# A minibinder against a HicB family antitoxin, swap by swap

The binder covered a mixed surface on its target, a type II toxin-antitoxin system HicB family antitoxin. Strands bearing a tryptophan and several polar groups lay beside a partly nonpolar helix face, with charged side chains around them.

Target sequence: MLVKITAIIQKEEDWYVAKCIENNVASQGKTIEDAISNLTEAVQLYYEDDDAIIENHQTLITTLEVAI

Starting design: SLEKLIIKQAEQHAKSMRRKYGASDEQFVIVLDAHREFGDAYIEYAKELHRVLGDRITDDEILDMFLKAFREFYAEVSAIVRANQ

Predicted complex (target, then binder):
Amino acid sequence: MLVKITAIIQKEEDWYVAKCIENNVASQGKTIEDAISNLTEAVQLYYEDDDAIIENHQTLITTLEVAI
Amino acid sequence: SLEKLIIKQAEQHAKSMRRKYGASDEQFVIVLDAHREFGDAYIEYAKELHRVLGDRITDDEILDMFLKAFREFYAEVSAIVRANQ
């Protein structure tokens, strides 16, 4: 079964930190590709748990400019 | 579970180190064991955090803390691997 997830990737120092917004699973890697691959494995493990719930929400992503 | 995620993350970092530095099979066993031991130690720390803080700390926050701590551990181990190649 395929599950679609949304990943947010942010660079922190020399690492790329990837987080799945649907379940808050996170991983990291030295490259963007590694961070995505590592996150994919971690999410797969998360959904192997019998207690994991799959929710189908509409996910919308935008950016805003805010004066500070 | 949080414990399974922590161990998976530790293993991922060990594999990433082998990919980056080309560790021998013998070096990789040592690297993998070291990363797993760090993960195991962190799991015990996470249990204590839950005991002391209860619902004031979440599994997500503990995992975020683990990732930050692990970046420093990774840097230390990678320096040793590079020095012994």

The 85-residue minibinder met this surface through helices 1 and 3. Helix 1 lay against the target helix from Asp34 to Leu45 and reached the strands, while helix 3 covered the target's Trp15 and the stretch from Asn24 to Gln28. All structures and effects on binding described here were computed rather than measured. Each trial applied one or more swaps to the incumbent, the best design up to that point.

## Trial 1: Q12K

Binder Gln12, in helix 1, hydrogen-bonded to the target's Ser27, Glu41 and Asn38 backbone. With lysine there, the prediction was about level, and the starting design stayed. Lysine formed a salt bridge with target Glu41 and a hydrogen bond to Ser37, but binder His13 lost its bond to target Gln28. Gains and losses may have cancelled.

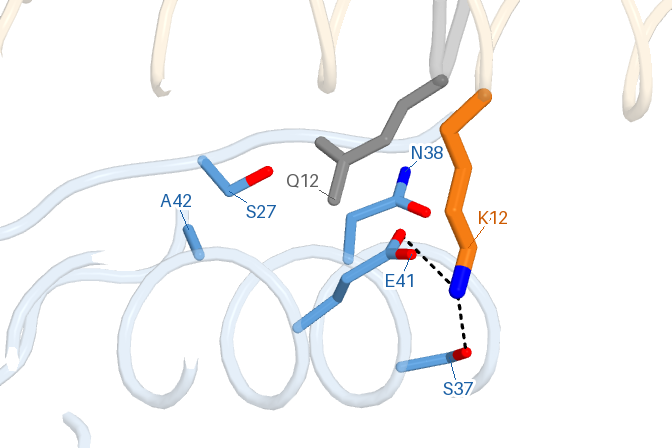
Q12K near target Ser27, Asn38 and Glu41, with the old side chain gray, the new one orange and target residues blue. The close-ups each come from a single predicted structure, whose polar contacts are dashed; the text follows the consensus of the predictions, so the two can differ.

## Trial 2: L67P

Binder Leu67, in helix 3, rested on the target's Ala26, Ser27 and Gln28, and its backbone hydrogen-bonded to Gln28. The calculation disfavored proline. The variant could not be placed reliably, so its contacts were unknown. Proline lacks a backbone amide hydrogen and probably disturbed the helix where it met the strand.

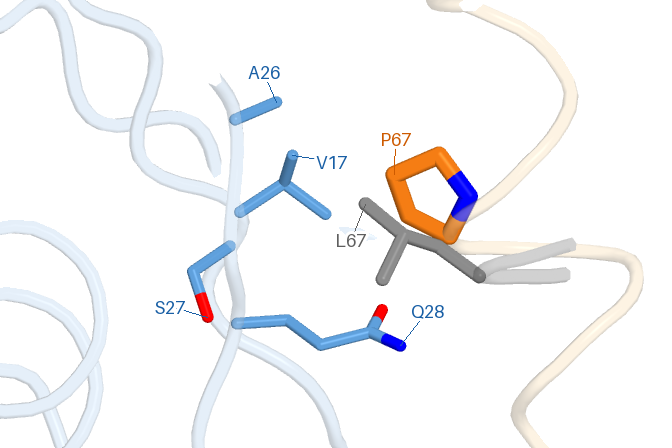
L67P beside target Ala26, Ser27 and Gln28.

## Trial 3: Q12E, T58S, D60S and D64M

Besides Gln12, these swaps replaced the binder's Thr58, a loop residue without a lasting target contact, and Asp60 and Asp64 in helix 3. Asp60 hydrogen-bonded to target Asn24, and Asp64 paired with target Lys19.

The variant roughly tied in the prediction and was not kept. The new glutamate sat near the like-charged target Glu41, while binder Ser60 and Met64 only grazed the surface. These apparently poorer contacts did not explain the tie.

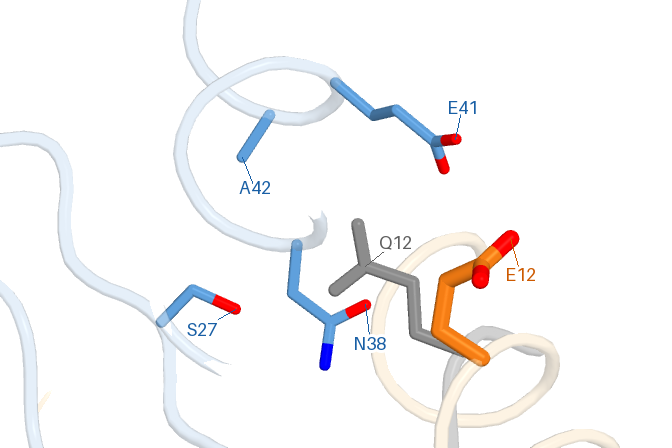
Q12E among target Ser27, Asn38 and Glu41.

## Trial 4: S1K

At the binder's N-terminus, Ser1 made a backbone hydrogen bond to target Asp49. Lysine came out ahead in the prediction and was carried forward. It lay against target Tyr46, and that added contact may have outweighed the loss of the bond between binder Gln12 and target Ser27.

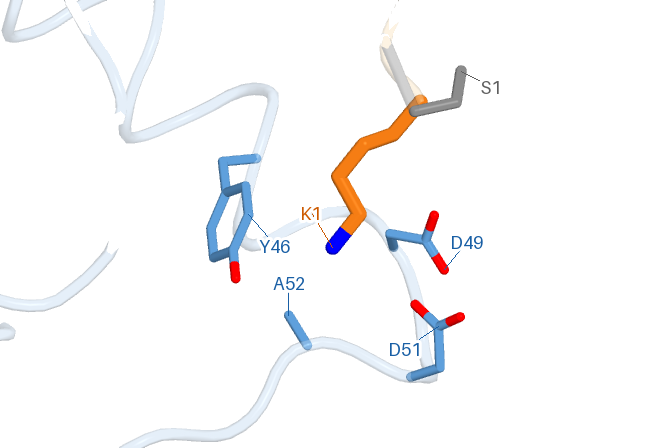
S1K near target Tyr46, Asp49 and Asp51.

## Trial 5: K20E

Binder Lys20, in helix 1, sat close to another positive side chain, target Lys30. The calculation favored reversing the binder's charge, and K20E joined the incumbent. Glutamate only brushed Lys30, so the benefit probably came from replacing repulsion with attraction, which does not require tight contact.

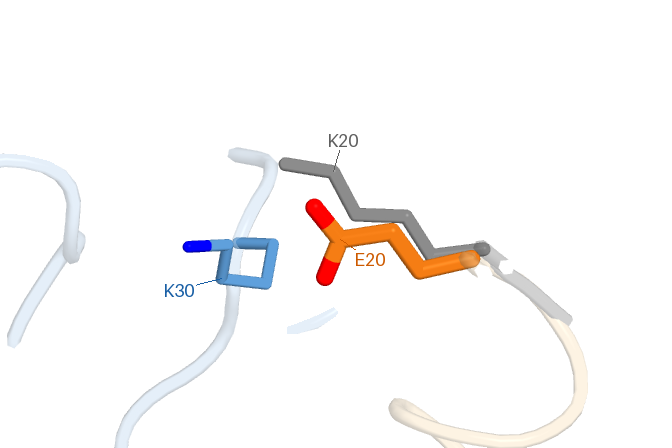
K20E opposite target Lys30.

## Trial 6: K1S

In the incumbent, binder Lys1 touched target Tyr46 and now also formed a salt bridge with Asp51. Restoring serine made little difference to the prediction, so lysine stayed. Serine recovered the backbone bond to target Asp49. Read alongside trial 4, this suggested that lysine's advantage was fragile or depended on the surrounding sequence.

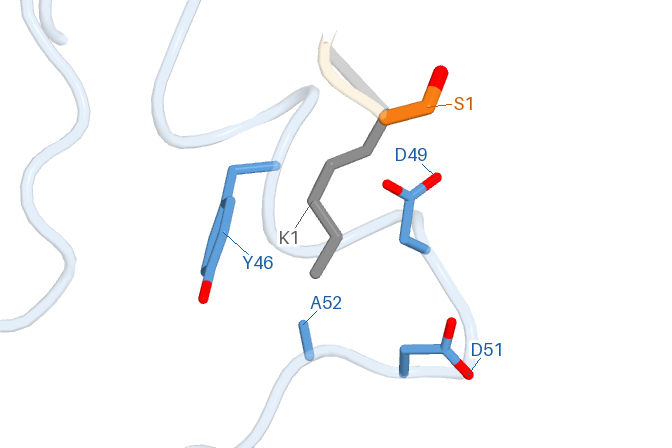
K1S beside target Tyr46, Asp49 and Asp51.

## Trial 7: Q9L, S16D, E20W and L67H

In binder helix 1, Gln9 hydrogen-bonded to target Ser27 and the Ala26 backbone, while Ser16 and Glu20 skimmed target Lys30. Binder Leu67 covered the target strand from Ala26 to Gln28.

Together the swaps came out far behind in the prediction, with no trustworthy bound arrangement. Putting polar histidine on the strand may have contributed, but no single swap could be blamed.

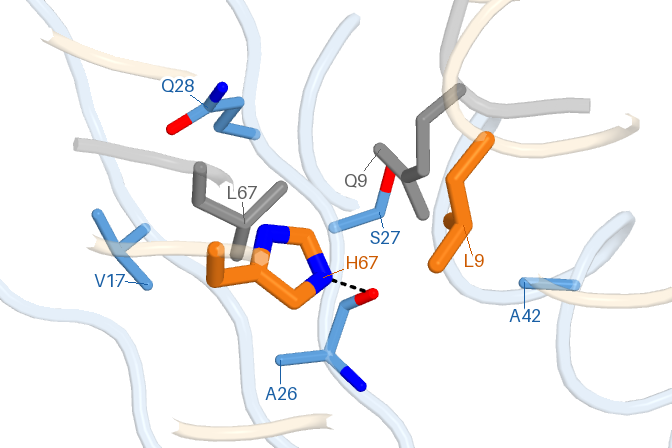
L67H and Q9L around target Ala26, Ser27 and Gln28.

## Trial 8: R71Y

Binder Arg71, in helix 3, formed salt bridges with the target's Glu12 and Glu13, leaned on Trp15 and Gln28, and hydrogen-bonded to Gln28. Tyrosine was disfavored by the calculation.

It still touched target Trp15 and hydrogen-bonded to Glu12, but gave up the salt bridges and the Gln28 contacts. Binder Gln9 and Leu63 also lost contacts with the strand, so the cost may have spread beyond the swapped residue.

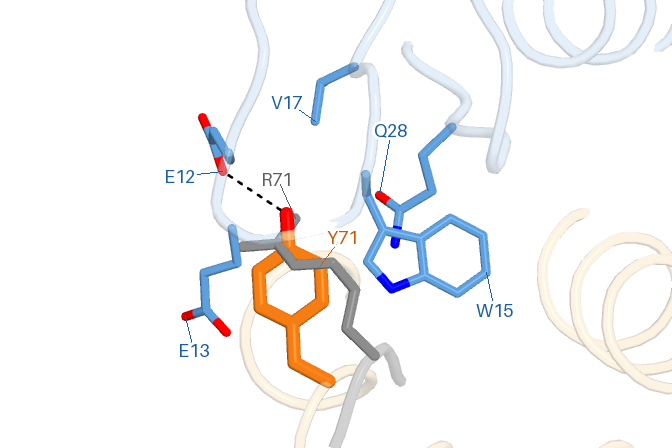
R71Y near target Glu12, Glu13, Trp15 and Gln28.

## Trial 9: R71I

The same arginine, with its charge pairs and its bond to target Gln28, was swapped for isoleucine. This variant fell far behind the incumbent in the prediction. Isoleucine touched only target Trp15, and binder Gln9 and Leu63 lost the same contacts as before. Unlike tyrosine, it offered no side-chain hydrogen bond, which may explain the larger penalty.

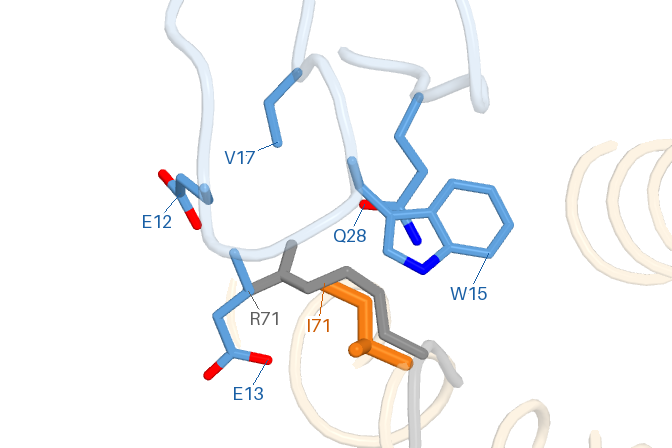
R71I near target Glu12, Trp15 and Gln28.

## Trial 10: E20Y

Tyrosine replaced binder Glu20, which lay just within reach of target Lys30. The swap came out behind in the prediction. Although the ring rested on Lys30 and its hydroxyl bonded to target Asp34, these new contacts were apparently worth less than the negative charge.

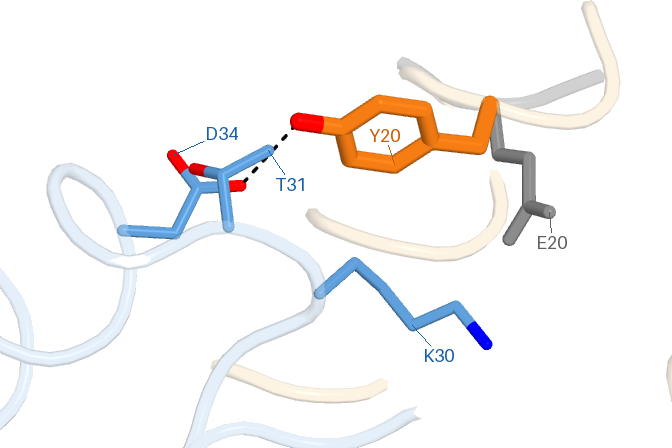
E20Y beside target Lys30, Thr31 and Asp34.

## Trial 11: K1R, L5I, R19E and L49I

Binder Lys1 contacted target Tyr46 and Asp51. In helix 1, Leu5 sat against target Ala42 and Arg19 paired with target Asp34, while Leu49 in binder helix 2 had no regular target partner.

The calculation disfavored the combination. Binder Arg1 and Ile5 made only glancing contacts, and Glu19 faced the negative target Asp34. Repulsion and looser packing were both plausible causes, which this trial could not separate.

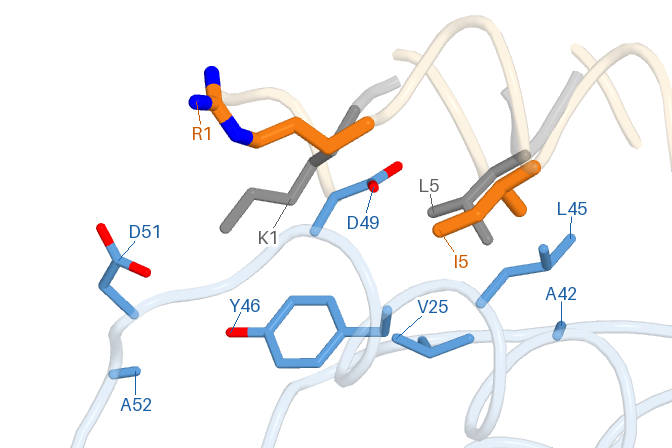
K1R and L5I near target Ala42, Leu45, Tyr46 and Asp49.

## Trial 12: L5E

Here binder Leu5, the partner of target Ala42, was changed alone. Glutamate was strongly disfavored by the calculation. It scarcely reached target Val25 and Tyr46, and the Ala42 contact disappeared. A carboxylate is costly to remove from water, and this largely nonpolar patch probably offered little in return.

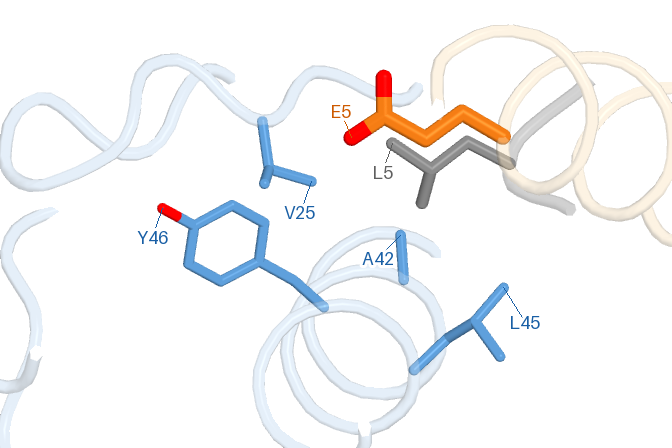
L5E among target Val25, Ala42, Leu45 and Tyr46.

## Trial 13: D60E

Binder Asp60 touched and hydrogen-bonded to target Asn24. Lengthening it to glutamate left the prediction essentially unchanged, and the incumbent stood. Glutamate kept those contacts and added a salt bridge to target Lys19, perhaps of little value because binder Asp64 already paired with that lysine.

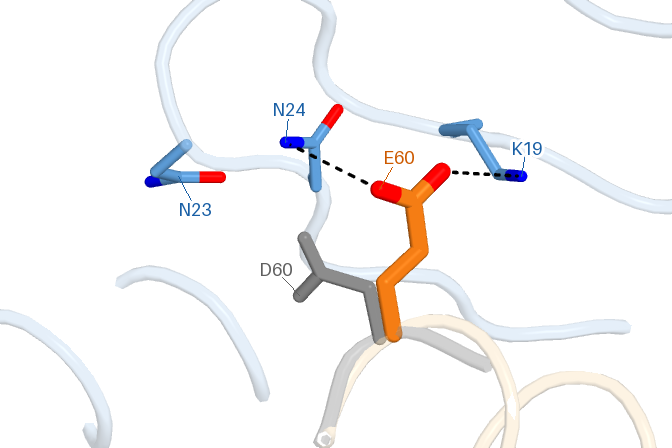
D60E beside target Lys19, Asn23 and Asn24.

## Trial 14: E20G

This swap removed the side chain of binder Glu20, the light neighbor of target Lys30. Glycine came out far behind in the prediction. It made no lasting target contact, though binder Leu5 and Gln12 gained contacts elsewhere. The contacts did not explain so large a drop; beyond losing the charge, flexible glycine may have destabilized helix 1.

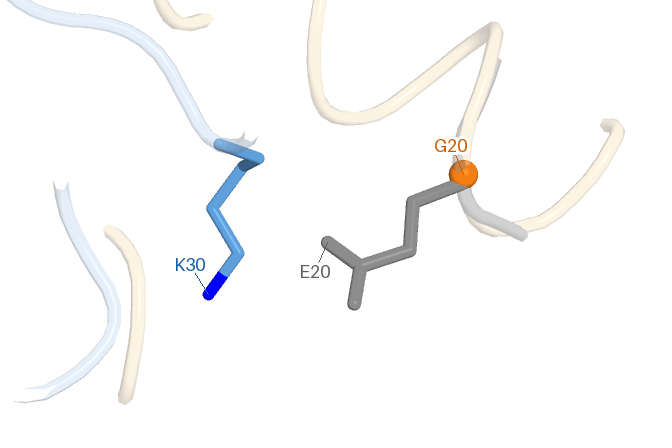
E20G opposite target Lys30.

## Trial 15: K1S, K8F, H13N and F70A

Binder Lys1 engaged target Tyr46 and Asp51. In helix 1, Lys8 leaned on target Leu45, and His13 touched target Trp15 and hydrogen-bonded to Gln28. Phe70, in binder helix 3, hardly reached target Gln28.

The calculation strongly favored this set, and all four swaps entered the incumbent. Binder Phe8 spread across the target's Asn38, Glu41, Ala42 and Leu45. Asn13 kept only the contact with target Trp15, Ser1 bonded to target Asp49, and Ala70 remained peripheral. Binder Gln9 also shifted a hydrogen bond from the target's Ala26 backbone to that of Gln28. The ring's broad coverage of the helix was a plausible source of the gain, but the credit belonged to the group.

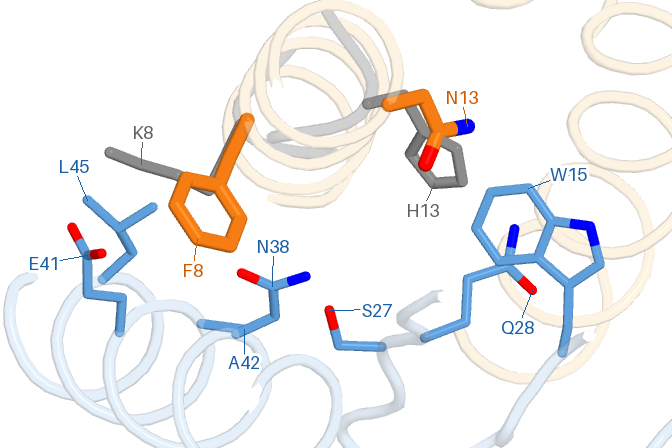
K8F and H13N with target Trp15, Gln28, Asn38, Glu41, Ala42 and Leu45.

## Trial 16: L63Q

Binder Leu63, in helix 3, rested on target Ala26. Glutamine ran about even in the prediction and was not adopted. It touched target Val25 and Ala26 and hydrogen-bonded to the backbone of Asn24 and Ala26. Those bonds may have just repaid the cost of taking an amide out of water.

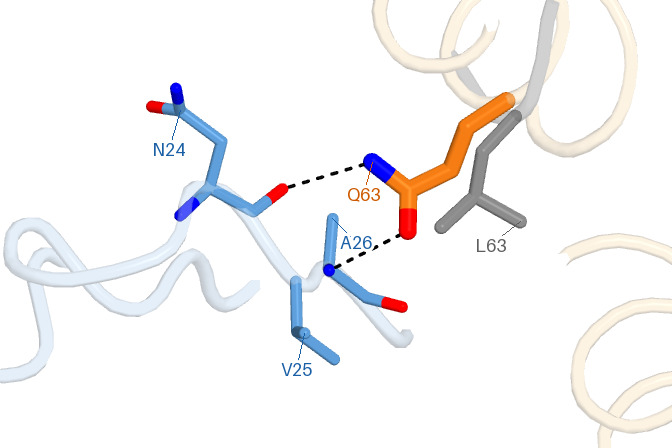
L63Q along target Asn24, Val25 and Ala26.

## Trial 17: Q9G

Binder Gln9 now hydrogen-bonded to target Ser27 and the Gln28 backbone. The calculation was largely indifferent to glycine, so glutamine stayed. Position 9 lost its contacts, while binder Leu63 gained one with target Val25. The glutamine's bonds apparently contributed little on balance.

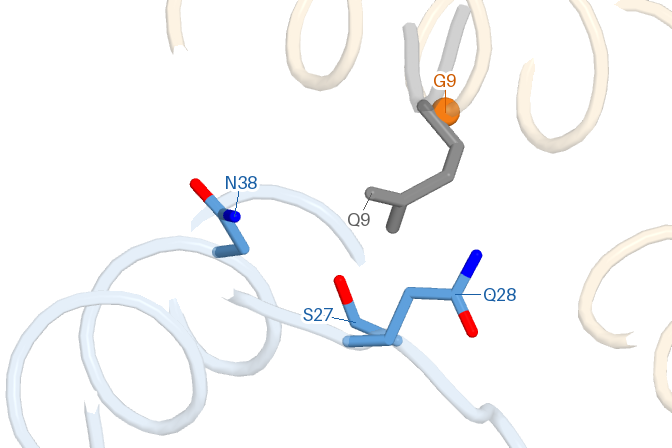
Q9G near target Ser27, Gln28 and Asn38.

## Trial 18: R71Q

In this incumbent, binder Arg71 lay against the target's Glu12, Trp15 and Gln28 and hydrogen-bonded to Gln28, without its earlier salt bridges. Glutamine finished about level in the prediction, leaving arginine in place.

The amide bonded to both target Glu12 and Gln28, and the Trp15 contact survived. Tyrosine and isoleucine had both lost the Gln28 bond, so that bond may have mattered more than charge, although they were tested on an earlier incumbent.

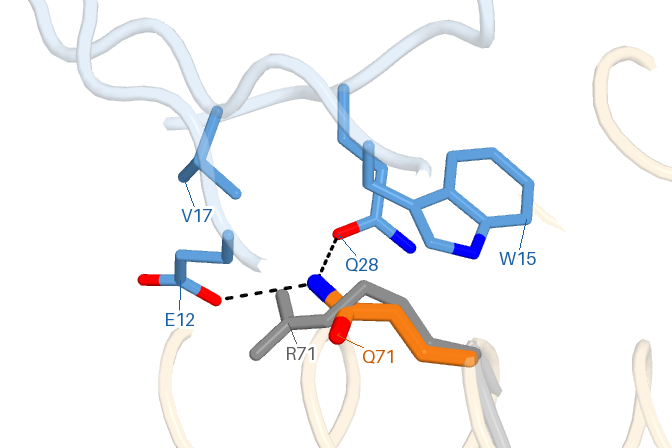
R71Q beside target Glu12, Trp15 and Gln28.

## Trial 19: F8S

Serine replaced binder Phe8, whose ring covered the target helix from Asn38 to Leu45. The variant came out behind in the prediction. Serine barely reached target Glu41 and Leu45, and new polar contacts from binder Gln12 and Arg71 apparently could not compensate. This supported a role for the ring, without showing that it supplied the whole gain of trial 15.

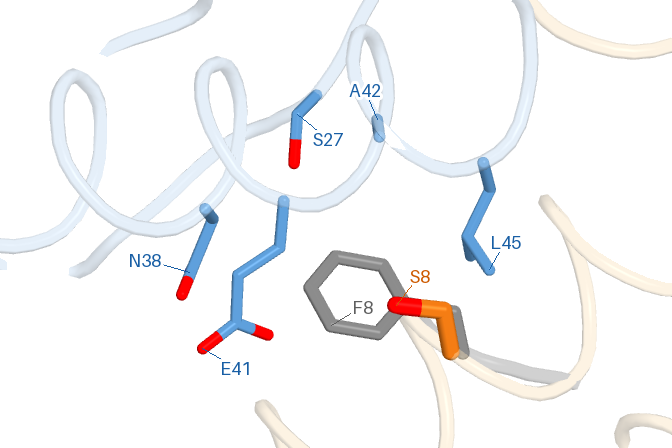
F8S against target Asn38, Glu41, Ala42 and Leu45.

## The final design

The best design overall came from trial 15: SLEKLIIFQAEQNAKSMRREYGASDEQFVIVLDAHREFGDAYIEYAKELHRVLGDRITDDEILDMFLKAAREFYAEVSAIVRANQ

It differed from the start by K8F, H13N, K20E and F70A, position 1 having returned to serine. It came out far ahead of the start in the prediction, with a confidently modelled interface in which binder Glu20 formed a salt bridge with target Lys30.

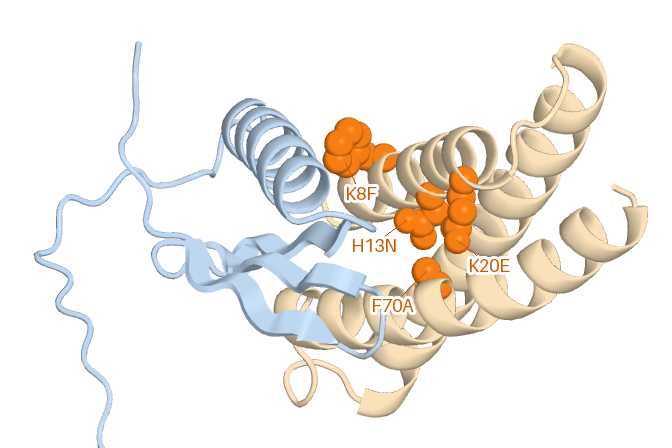
The final complex, with the target pale blue, the binder pale orange and the side chains that differ from the start as orange spheres.

## What this target wants from a binder

Against the target helix, the predictions favored nonpolar bulk: leucine at binder position 5 on target Ala42, and phenylalanine at 8 across Asn38 to Leu45. Opposite target Lys30, they preferred glutamate at 20 to lysine, tyrosine or glycine. At 71 they favored arginine or glutamine, each able to touch target Trp15 while hydrogen-bonding to Gln28.

The favored design also kept binder Leu67 on the strand, Arg19 opposite target Asp34 and Tyr74 on target Trp15. The evidence there was thinner, since Leu67 was swapped alone only for proline, Arg19 only within a group, and Tyr74 never. Binder positions 9, 12, 60 and 63 tolerated the single swaps tried, and lysine at 1 gave no consistent advantage.

The calculation disfavored a negative charge at 5, a small polar residue at 8, glycine at 20, proline at 67, and tyrosine or isoleucine at 71. Added contacts did not reliably improve predicted binding, which seemed to depend more on matching each side chain to the charge and polarity of the surface it faced.